Designing a nanobody against the ubiquinol-cytochrome c reductase iron-sulfur subunit

The target is the iron-sulfur subunit of ubiquinol-cytochrome c reductase, an electron-transfer complex. The site spans its strand residues 57–59 and 68–73, loop residues 63–64 and 130–135, and a patch around positions 140 and 142. All structures and binding effects here are predicted by computer, and none is measured.

Target sequence: MADSVKLEEPNTGVEQGRRDFLYIATGAFGALGVGVGVWPLIDQMNPDASVKALASIEVDISTVGEGESLTVNWRGKPVFIRHRTAAEIQASVDTPLSELKDPQTDAERAEKPEWLIMVGVCTHLGCIPLGEAGEYNGWFCPCHNSAYDTAGRIRKGPAPLNMEIPEYEFLSDTKIKIG

Starting nanobody: QVQLQESGGGLVQAGGSLTLSCAVSGLTSRIDPMGWFRQAPGKEREFVAAIRWSDGGAYYTDSVKGRFTISRDNAKNTVFLQMNSLKPEDTAVYYCAAKIAIPLSGNGAILYKRYWGQGTQVTVSS

In silico complex, binder last:
Amino acid sequence: MADSVKLEEPNTGVEQGRRDFLYIATGAFGALGVGVGVWPLIDQMNPDASVKALASIEVDISTVGEGESLTVNWRGKPVFIRHRTAAEIQASVDTPLSELKDPQTDAERAEKPEWLIMVGVCTHLGCIPLGEAGEYNGWFCPCHNSAYDTAGRIRKGPAPLNMEIPEYEFLSDTKIKIG
Amino acid sequence: QVQLQESGGGLVQAGGSLTLSCAVSGLTSRIDPMGWFRQAPGKEREFVAAIRWSDGGAYYTDSVKGRFTISRDNAKNTVFLQMNSLKPEDTAVYYCAAKIAIPLSGNGAILYKRYWGQGTQVTVSS
């Protein structure tokens, strides 16, 4: 009968069963440790309103004039809030879906056309794009030259997807809740 | 008030070179980043090149890579665009642009405002 808790680390095959048990026990403990460490992050991502309410932010957008951008921190990530110009909105609306690598309409990405709210993280490897830059006058990620349009939709380069639109709502004409 | 002053535009033959410069005055906050746009007649303004102020990282639209070089002088808040091997298609009004980062209270908020110069004409004759 093996005493499993404080086993020495065998280096030979003579105690194969105890070594195998130690590997299984170590793996099980490691899996449990990872689960406990990761679980709070996963639980924050679940639709449990009590955890998500603690992670949400309210943002005053009254200072963001037309053609200006605000960046805020939310859940350790930048969120871009842009007060789009009419030309930027029209460029997005006028782009046929057949030209998009990840098709979405402008209306699917912006509840109010003048306000684009998105997670400012390039979908390739997570670099932070530069706004009002690149061939499509939207965002340009300098790490690997991904170019996004005025709705943050991927048009050129290695990024596979549009920049993420977070859950958000307008609380008033001057305030949004993100998360 | 933040003001951008461009210089260095003009007329040049195809294959020639020009250097544009742009100095920023009136700063009350940090630059982040600075660059150049251009607008040909009847076309929308398009991105040309930018430089990130923190590390000097330079970025170019595809049509100018290998021909144009952006650089900066941190002490003078000045950006330069060296334009070599110029083509008639490079003919445009070139605008300097700078984004100014304004920290706000709450949520780590940073407001970015873009300021433009008045533009300088670059004409490349064939």

Numbering runs sequentially along each chain, not by an antibody scheme. Residues belong to the nanobody unless marked as the target's. Each round is compared with the parent sequence, the best design up to that point.

1. Problem: What do Tyr59→Asn in CDR2 and Leu111→Trp in CDR3 do? Solution: They are predicted to destabilize the complex greatly and are dropped. In the parent, Tyr59 rests on target Leu130, Phe140 and Pro142, and Leu111 on target Val64. The variant has no reliable pose, but polar Asn may suit the first patch poorly, and Trp may crowd the second.

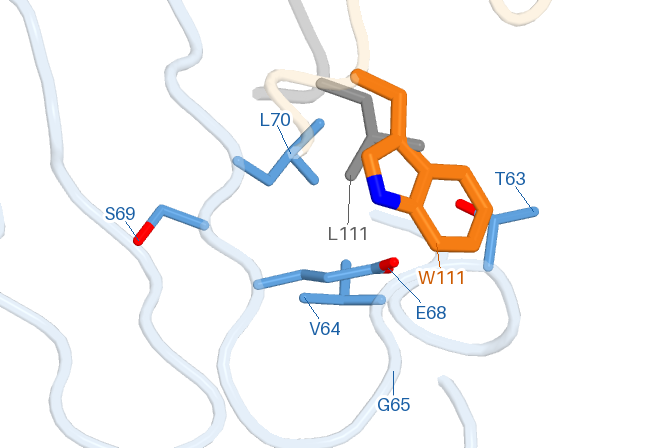
Leu111→Trp, overlaid on the parent pose near target Val64, Glu68 and Leu70, with the old side chain gray, the new one orange and target residues blue. Throughout, dashed lines are the polar contacts of just the one model drawn; only those that persist from model to model count as bonds in the text.

2. Problem: How do Gly57→Ser in CDR2 and Ser105→Pro in CDR3 fare? Solution: The pair is superior by the score and enters the parent sequence. Neither position touches the target consistently, before or after, so contacts do not explain the gain. Both changes restrict backbone freedom, which might steady the loops.

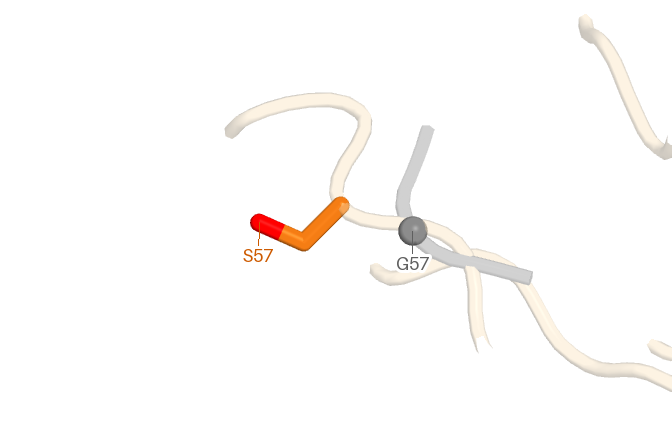
Gly57→Ser, with no target residue near enough to draw.

3. Problem: What follows from Asp32→Tyr in CDR1 with Pro105→Ser? Solution: Strong destabilization is predicted, so the parent stays. Neither position holds a lasting contact in either design. Yet the nanobody shifts, Phe47 leaves target Ala133, and Arg114 loses its hydrogen bond to the backbone of target Glu132, suggesting an indirect effect through loop shape.

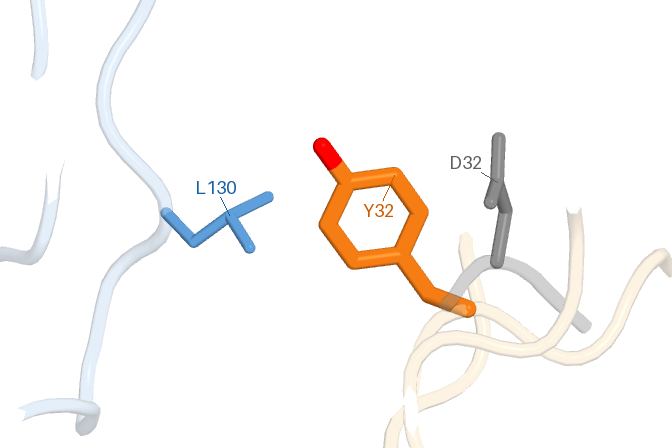
Asp32→Tyr, with target Leu130.

4. Problem: What about Pro33→Val in CDR1 and Asn107→Tyr in CDR3? Solution: These changes are predicted to stabilize the complex and are carried forward. Position 33 grazes target Leu130 either way. Tyr107 keeps Asn's packing on target Ile57 and its backbone hydrogen bond with target Asn73, and trades a bond to the backbone of target Glu58 for contact with target Val72. The ring's larger nonpolar surface may help offset the loss of a salt bridge between Lys99 and target Glu132.

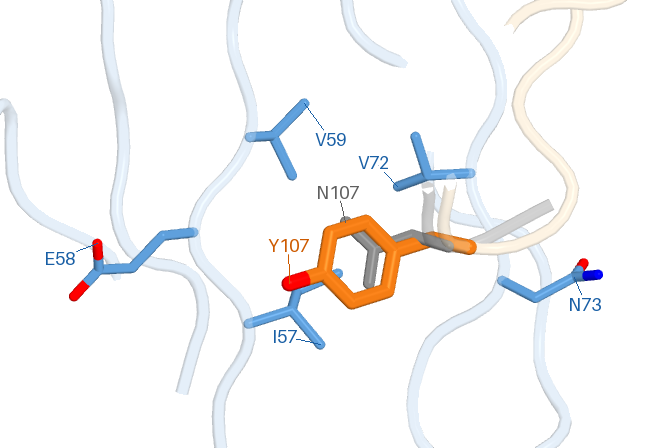
Asn107→Tyr, with target Ile57, Glu58, Val72 and Asn73.

5. Problem: How does Tyr59→Asp compare when joined by Arg114→Val in CDR3? Solution: The variant is far inferior by the score and is discarded. Asp59 gives up the target's Leu130, Phe140 and Pro142, a greasy surface that probably disfavors charge. Val114 loses Arg's salt bridge and other contacts with target Glu132. In the shifted pose Lys99 pairs with that glutamate, but Asp62 parts from target Lys156.

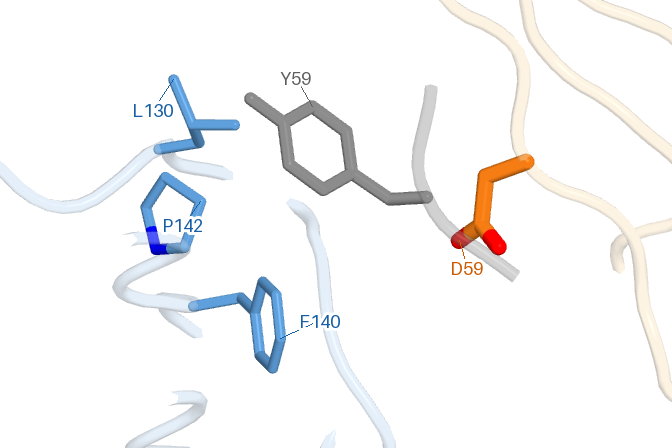
Tyr59→Asp, with target Leu130, Phe140 and Pro142.

6. Problem: What happens with Ala109→Arg and Leu111→Asp, both in CDR3? Solution: The complex is predicted to be much less stable, and neither is kept. Ala109 lightly brushes target residues 70–72, while Leu111 covers target Val64. No dependable pose emerges, though charges plausibly sit badly against these largely nonpolar neighbors.

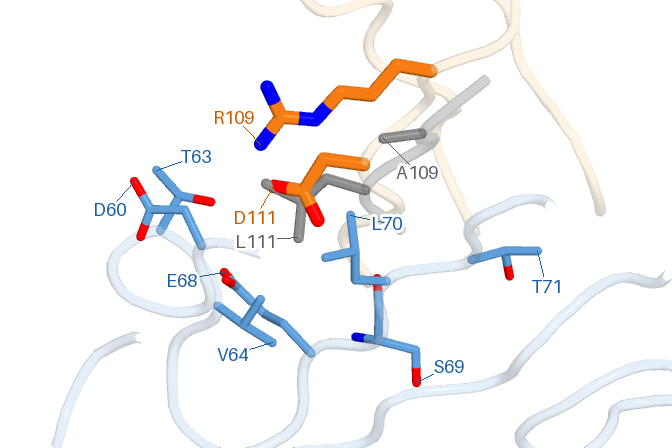
Ala109→Arg and Leu111→Asp, overlaid on the parent pose near target Val64, Leu70 and Thr71.

7. Problem: What is the effect of Arg52→Trp in CDR2 with Tyr107→His? Solution: This pair is inferior by the score, leaving the parent in place. Trp52 loses Arg's faint contact with target Leu130 and Pro142. His107 contacts the target much as Asn did, holding Ile57 and Asn73 and bonding to the Glu58 backbone, but missing Val72. A smaller, more polar ring may cover this surface less well.

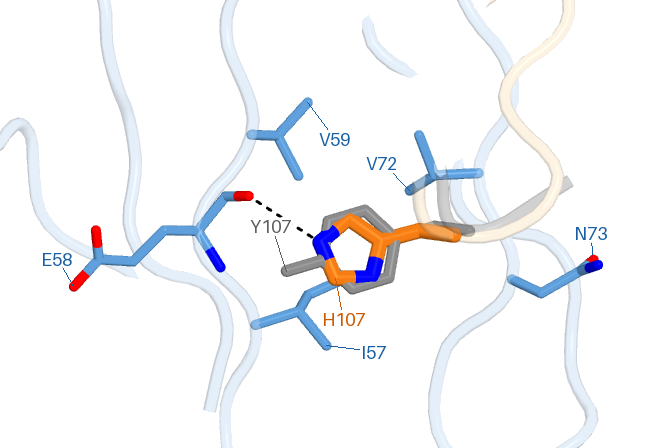
Tyr107→His, with target Ile57, Glu58, Val72 and Asn73.

8. Problem: Where do Tyr107→Thr and Leu111→Phe lead? Solution: They are predicted to destabilize the complex severely and are set aside. Phe111 reaches target Glu68 and Leu70 as well as Val64, but in a different pose, where Thr107 has none of tyrosine's steady contacts. More packing at one position need not mean a better interface.

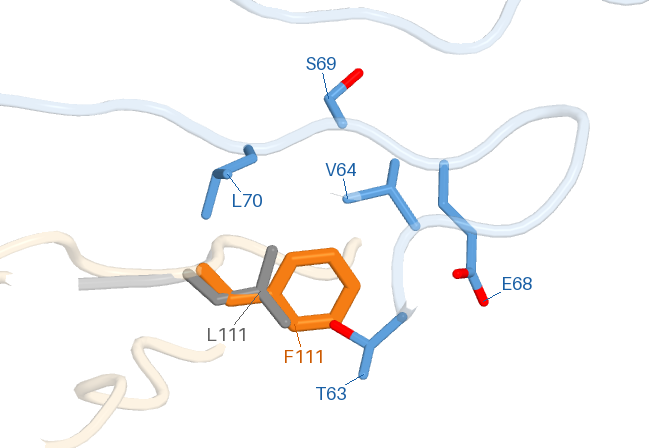
Leu111→Phe near target Val64, Glu68 and Leu70, with the parent overlaid on the new pose.

9. Problem: How do Tyr59→Leu and Arg114→Ser perform? Solution: The variant is superior by the score and becomes the parent sequence. Leu59 retains target Leu130, Phe140 and Pro142, and framework Phe47 now also meets target Phe140. Ser114 replaces Arg's contacts with a hydrogen bond to target Glu132. Neither the aromatic ring at 59 nor that salt bridge seems essential, though the credit cannot be divided.

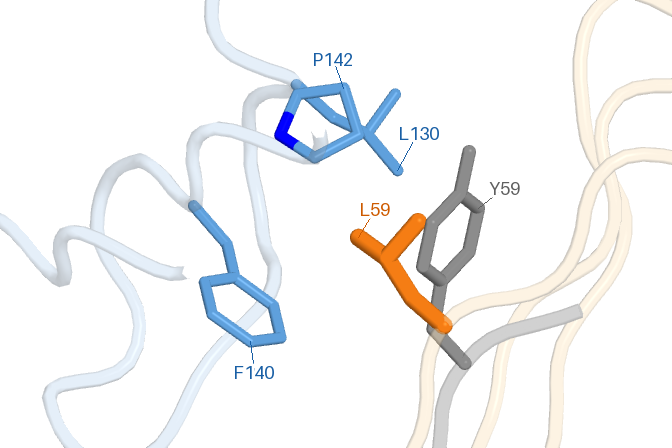
Tyr59→Leu, with target Leu130, Phe140 and Pro142.

10. Problem: What comes of Leu59→Pro with Ile110→Ala in CDR3? Solution: The score is about level, so the parent stands. Nonpolar Pro59 covers the same patch as Leu. Ala110 preserves the hydrogen bond with target Thr71, which uses only backbone atoms. New contacts, from Arg52 to target Ile128 and Leu130 and from Ser57 to target Pro142, bring no net gain.

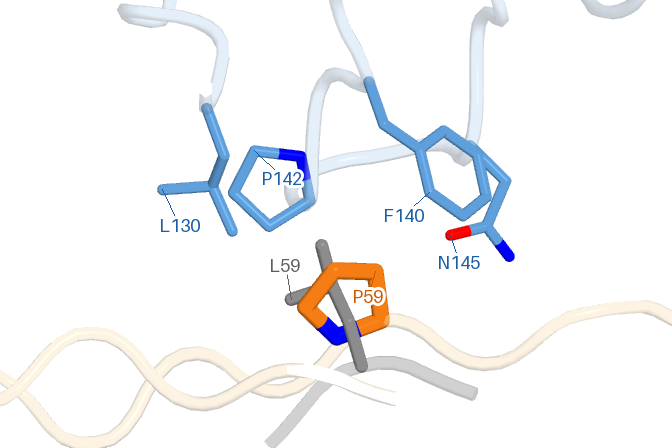
Leu59→Pro, with target Leu130, Phe140 and Pro142.

11. Problem: What do Leu104→Trp in CDR3 and Tyr107→Glu do? Solution: A large loss of stability is predicted, and both are dropped. As the pose moves, Trp104 presses on target Thr63 and Leu70, which Leu only skimmed, and Leu111 also meets target Leu70. However, Glu107 leaves target Ile57 and merely grazes target Ser50 and Asn73, perhaps because a carboxylate suits the isoleucine poorly.

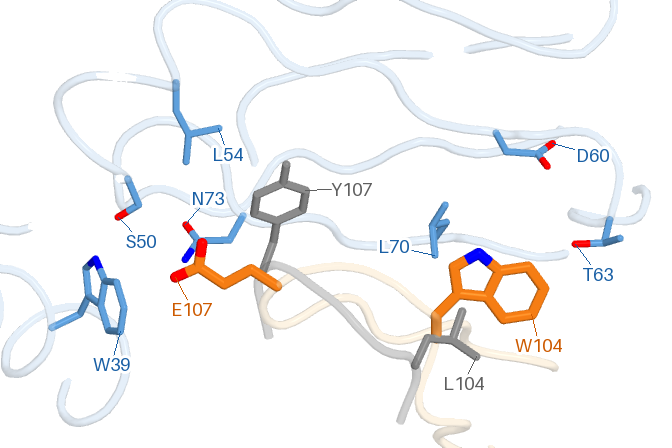
Tyr107→Glu and Leu104→Trp near target Ser50, Thr63, Leu70 and Asn73, with the parent overlaid on the new pose.

12. Problem: How do Tyr107→Gly and Ile110→Tyr compare with the parent? Solution: They are much inferior by the score and are not retained. Tyr110 keeps the backbone bond with target Thr71, on which Tyr112 now leans in a shifted pose. Gly107, lacking a side chain, lets go of target Ile57 and Asn73, the likelier source of the loss.

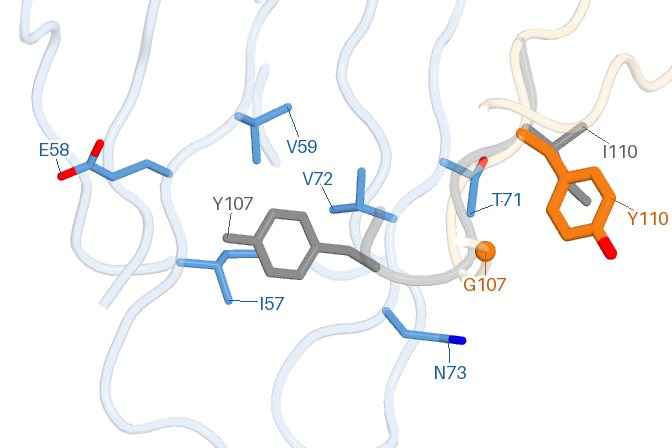
Ile110→Tyr and Tyr107→Gly, with target Ile57, Thr71 and Asn73.

13. Problem: What results from Tyr107→Arg and Ser114→Glu? Solution: The pair is predicted to destabilize the complex sharply, and the parent remains. The pose is too uncertain to read. Arg would bring charge to target Ile57, where tyrosine packs, and Glu114 could repel target Glu132, serine's hydrogen-bond partner.

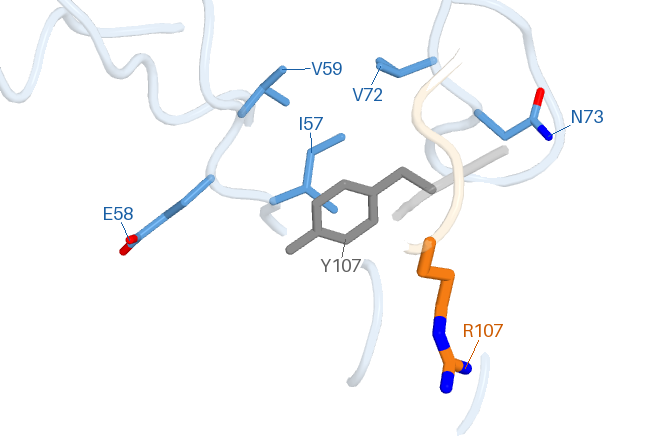
Tyr107→Arg, overlaid on the parent pose near target Ile57, Val72 and Asn73.

14. Problem: What about Ile110→Thr with Ser114→Pro? Solution: Predicted stability is essentially unchanged, and the parent is kept. Thr110 maintains the backbone bond with target Thr71. Pro114 exchanges the bond to target Glu132 for packing on target Gly67 and Glu68, while Lys99 forms a salt bridge with target Glu132, possibly compensating.

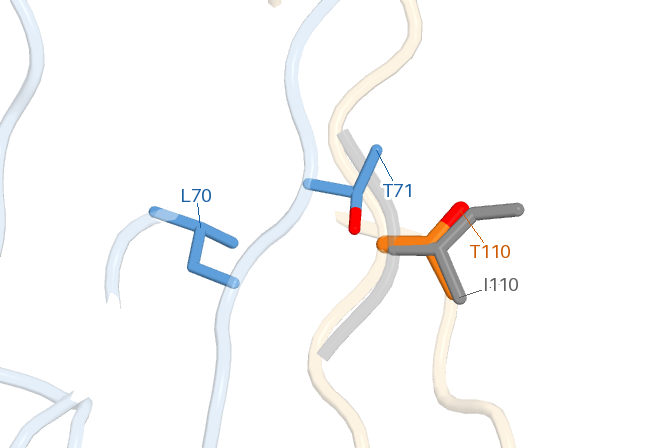
Ile110→Thr, with target Leu70 and Thr71.

15. Problem: How do Val33→Glu and Gly108→His in CDR3 fare? Solution: By the score they are far inferior, and neither stays. Val33 packs on target Leu130 in this parent, whereas Glu hardly reaches it. Position 108 goes from brushing target Thr71 and Asn73 to brushing only the latter. The pose slips, pulling Leu59 off target Pro142 and Tyr107 off both its partners. Either the new charge or the loss of glycine's flexibility could be responsible.

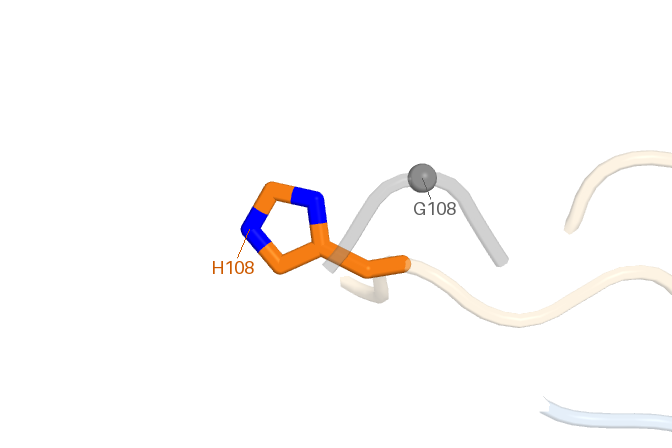
Gly108→His, with the parent overlaid on the new pose and no target residue near enough to draw.

16. Problem: What follows from Ala109→Gly and Tyr112→Thr in CDR3? Solution: Destabilization is predicted, so the parent holds. Position 109 still skims target residues 70–72, and 112 keeps its backbone bond with target Ser69. The pose shifts, however: Arg52 bonds to the backbone of target Ile128, while Tyr107 releases target Ile57 and Asn73. The smaller residues may leave CDR3 less well supported.

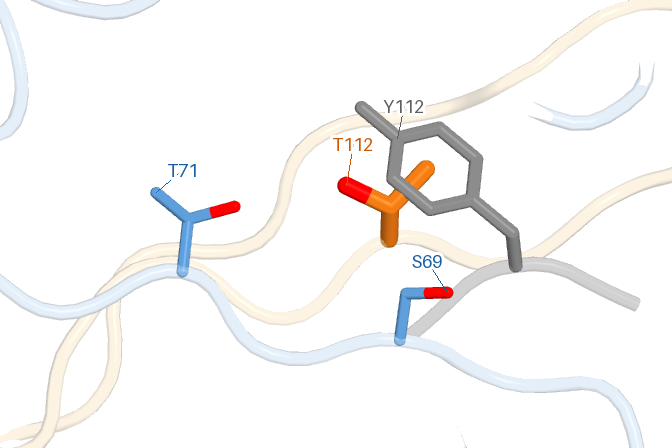
Tyr112→Thr, with target Ser69 and Thr71.

17. Problem: What is the effect of Tyr107→Met and Leu111→Ile? Solution: They are predicted to destabilize the complex greatly and are rejected. No trustworthy pose shows what becomes of the parent's packing on target Ile57 and Val64. Both replacements are hydrophobic, suggesting that shape matters too at one or both positions.

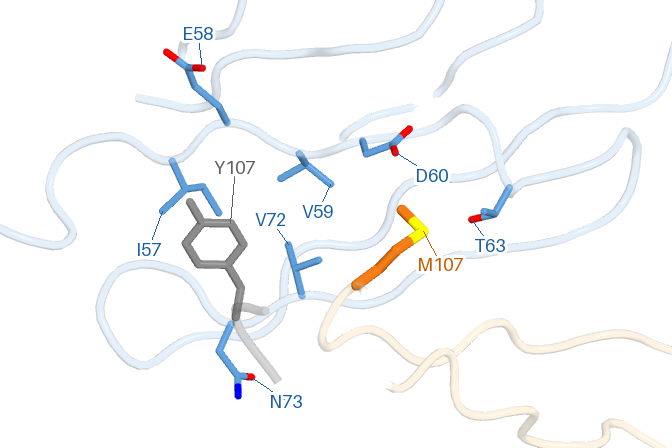
Tyr107→Met, overlaid on the parent pose near target Ile57, Val72 and Asn73.

The best design comes from round 9 and carries Pro33→Val, Gly57→Ser, Tyr59→Leu, Ser105→Pro, Asn107→Tyr and Arg114→Ser. It is far superior to the start by the score, and its interface is predicted with confidence.

Final nanobody: QVQLQESGGGLVQAGGSLTLSCAVSGLTSRIDVMGWFRQAPGKEREFVAAIRWSDGSALYTDSVKGRFTISRDNAKNTVFLQMNSLKPEDTAVYYCAAKIAIPLPGYGAILYKSYWGQGTQVTVSS

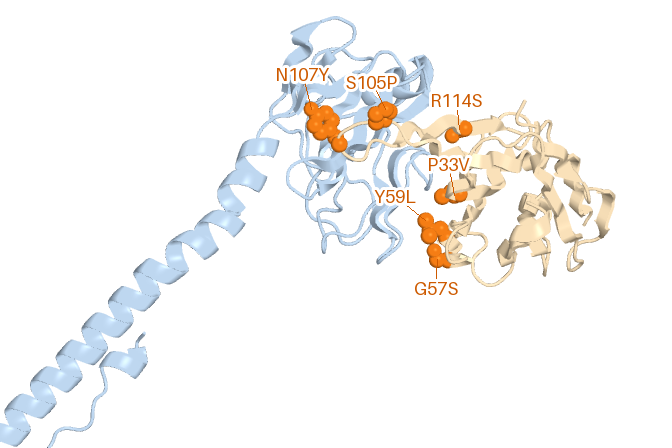
The whole final complex, with the target pale blue, the nanobody pale orange and side chains that differ from the start as orange spheres.

What does this target want? With the caution that changes always come in pairs, the predictions favor a CDR3 whose backbone bonds to the target strand, joining positions 107, 110 and 112 to target Asn73, Thr71 and Ser69. They prefer Tyr107 against target Ile57 and Leu111 against target Val64, while 110 accepts Ile, Ala or Thr.

They also favor nonpolar cover for target Leu130, Phe140 and Pro142, with Leu or Pro at 59 flanked by Val33 and Phe47. Around the edge, Asp62 pairs with target Lys156, Lys99 bonds to the backbone of target Gly131, and Lys113 rests on target Glu68. Position 114 needs no positive charge, since Ser or Pro serves.

The predictions argue against Asn or Asp at 59, charge at 33, 107 or 109, and replacing Tyr107 or Leu111, even with other hydrophobic residues. Take care with Asp32, Pro105, Gly108 and Ala109 too: they touch the target little or not at all, but may help hold the loops in place.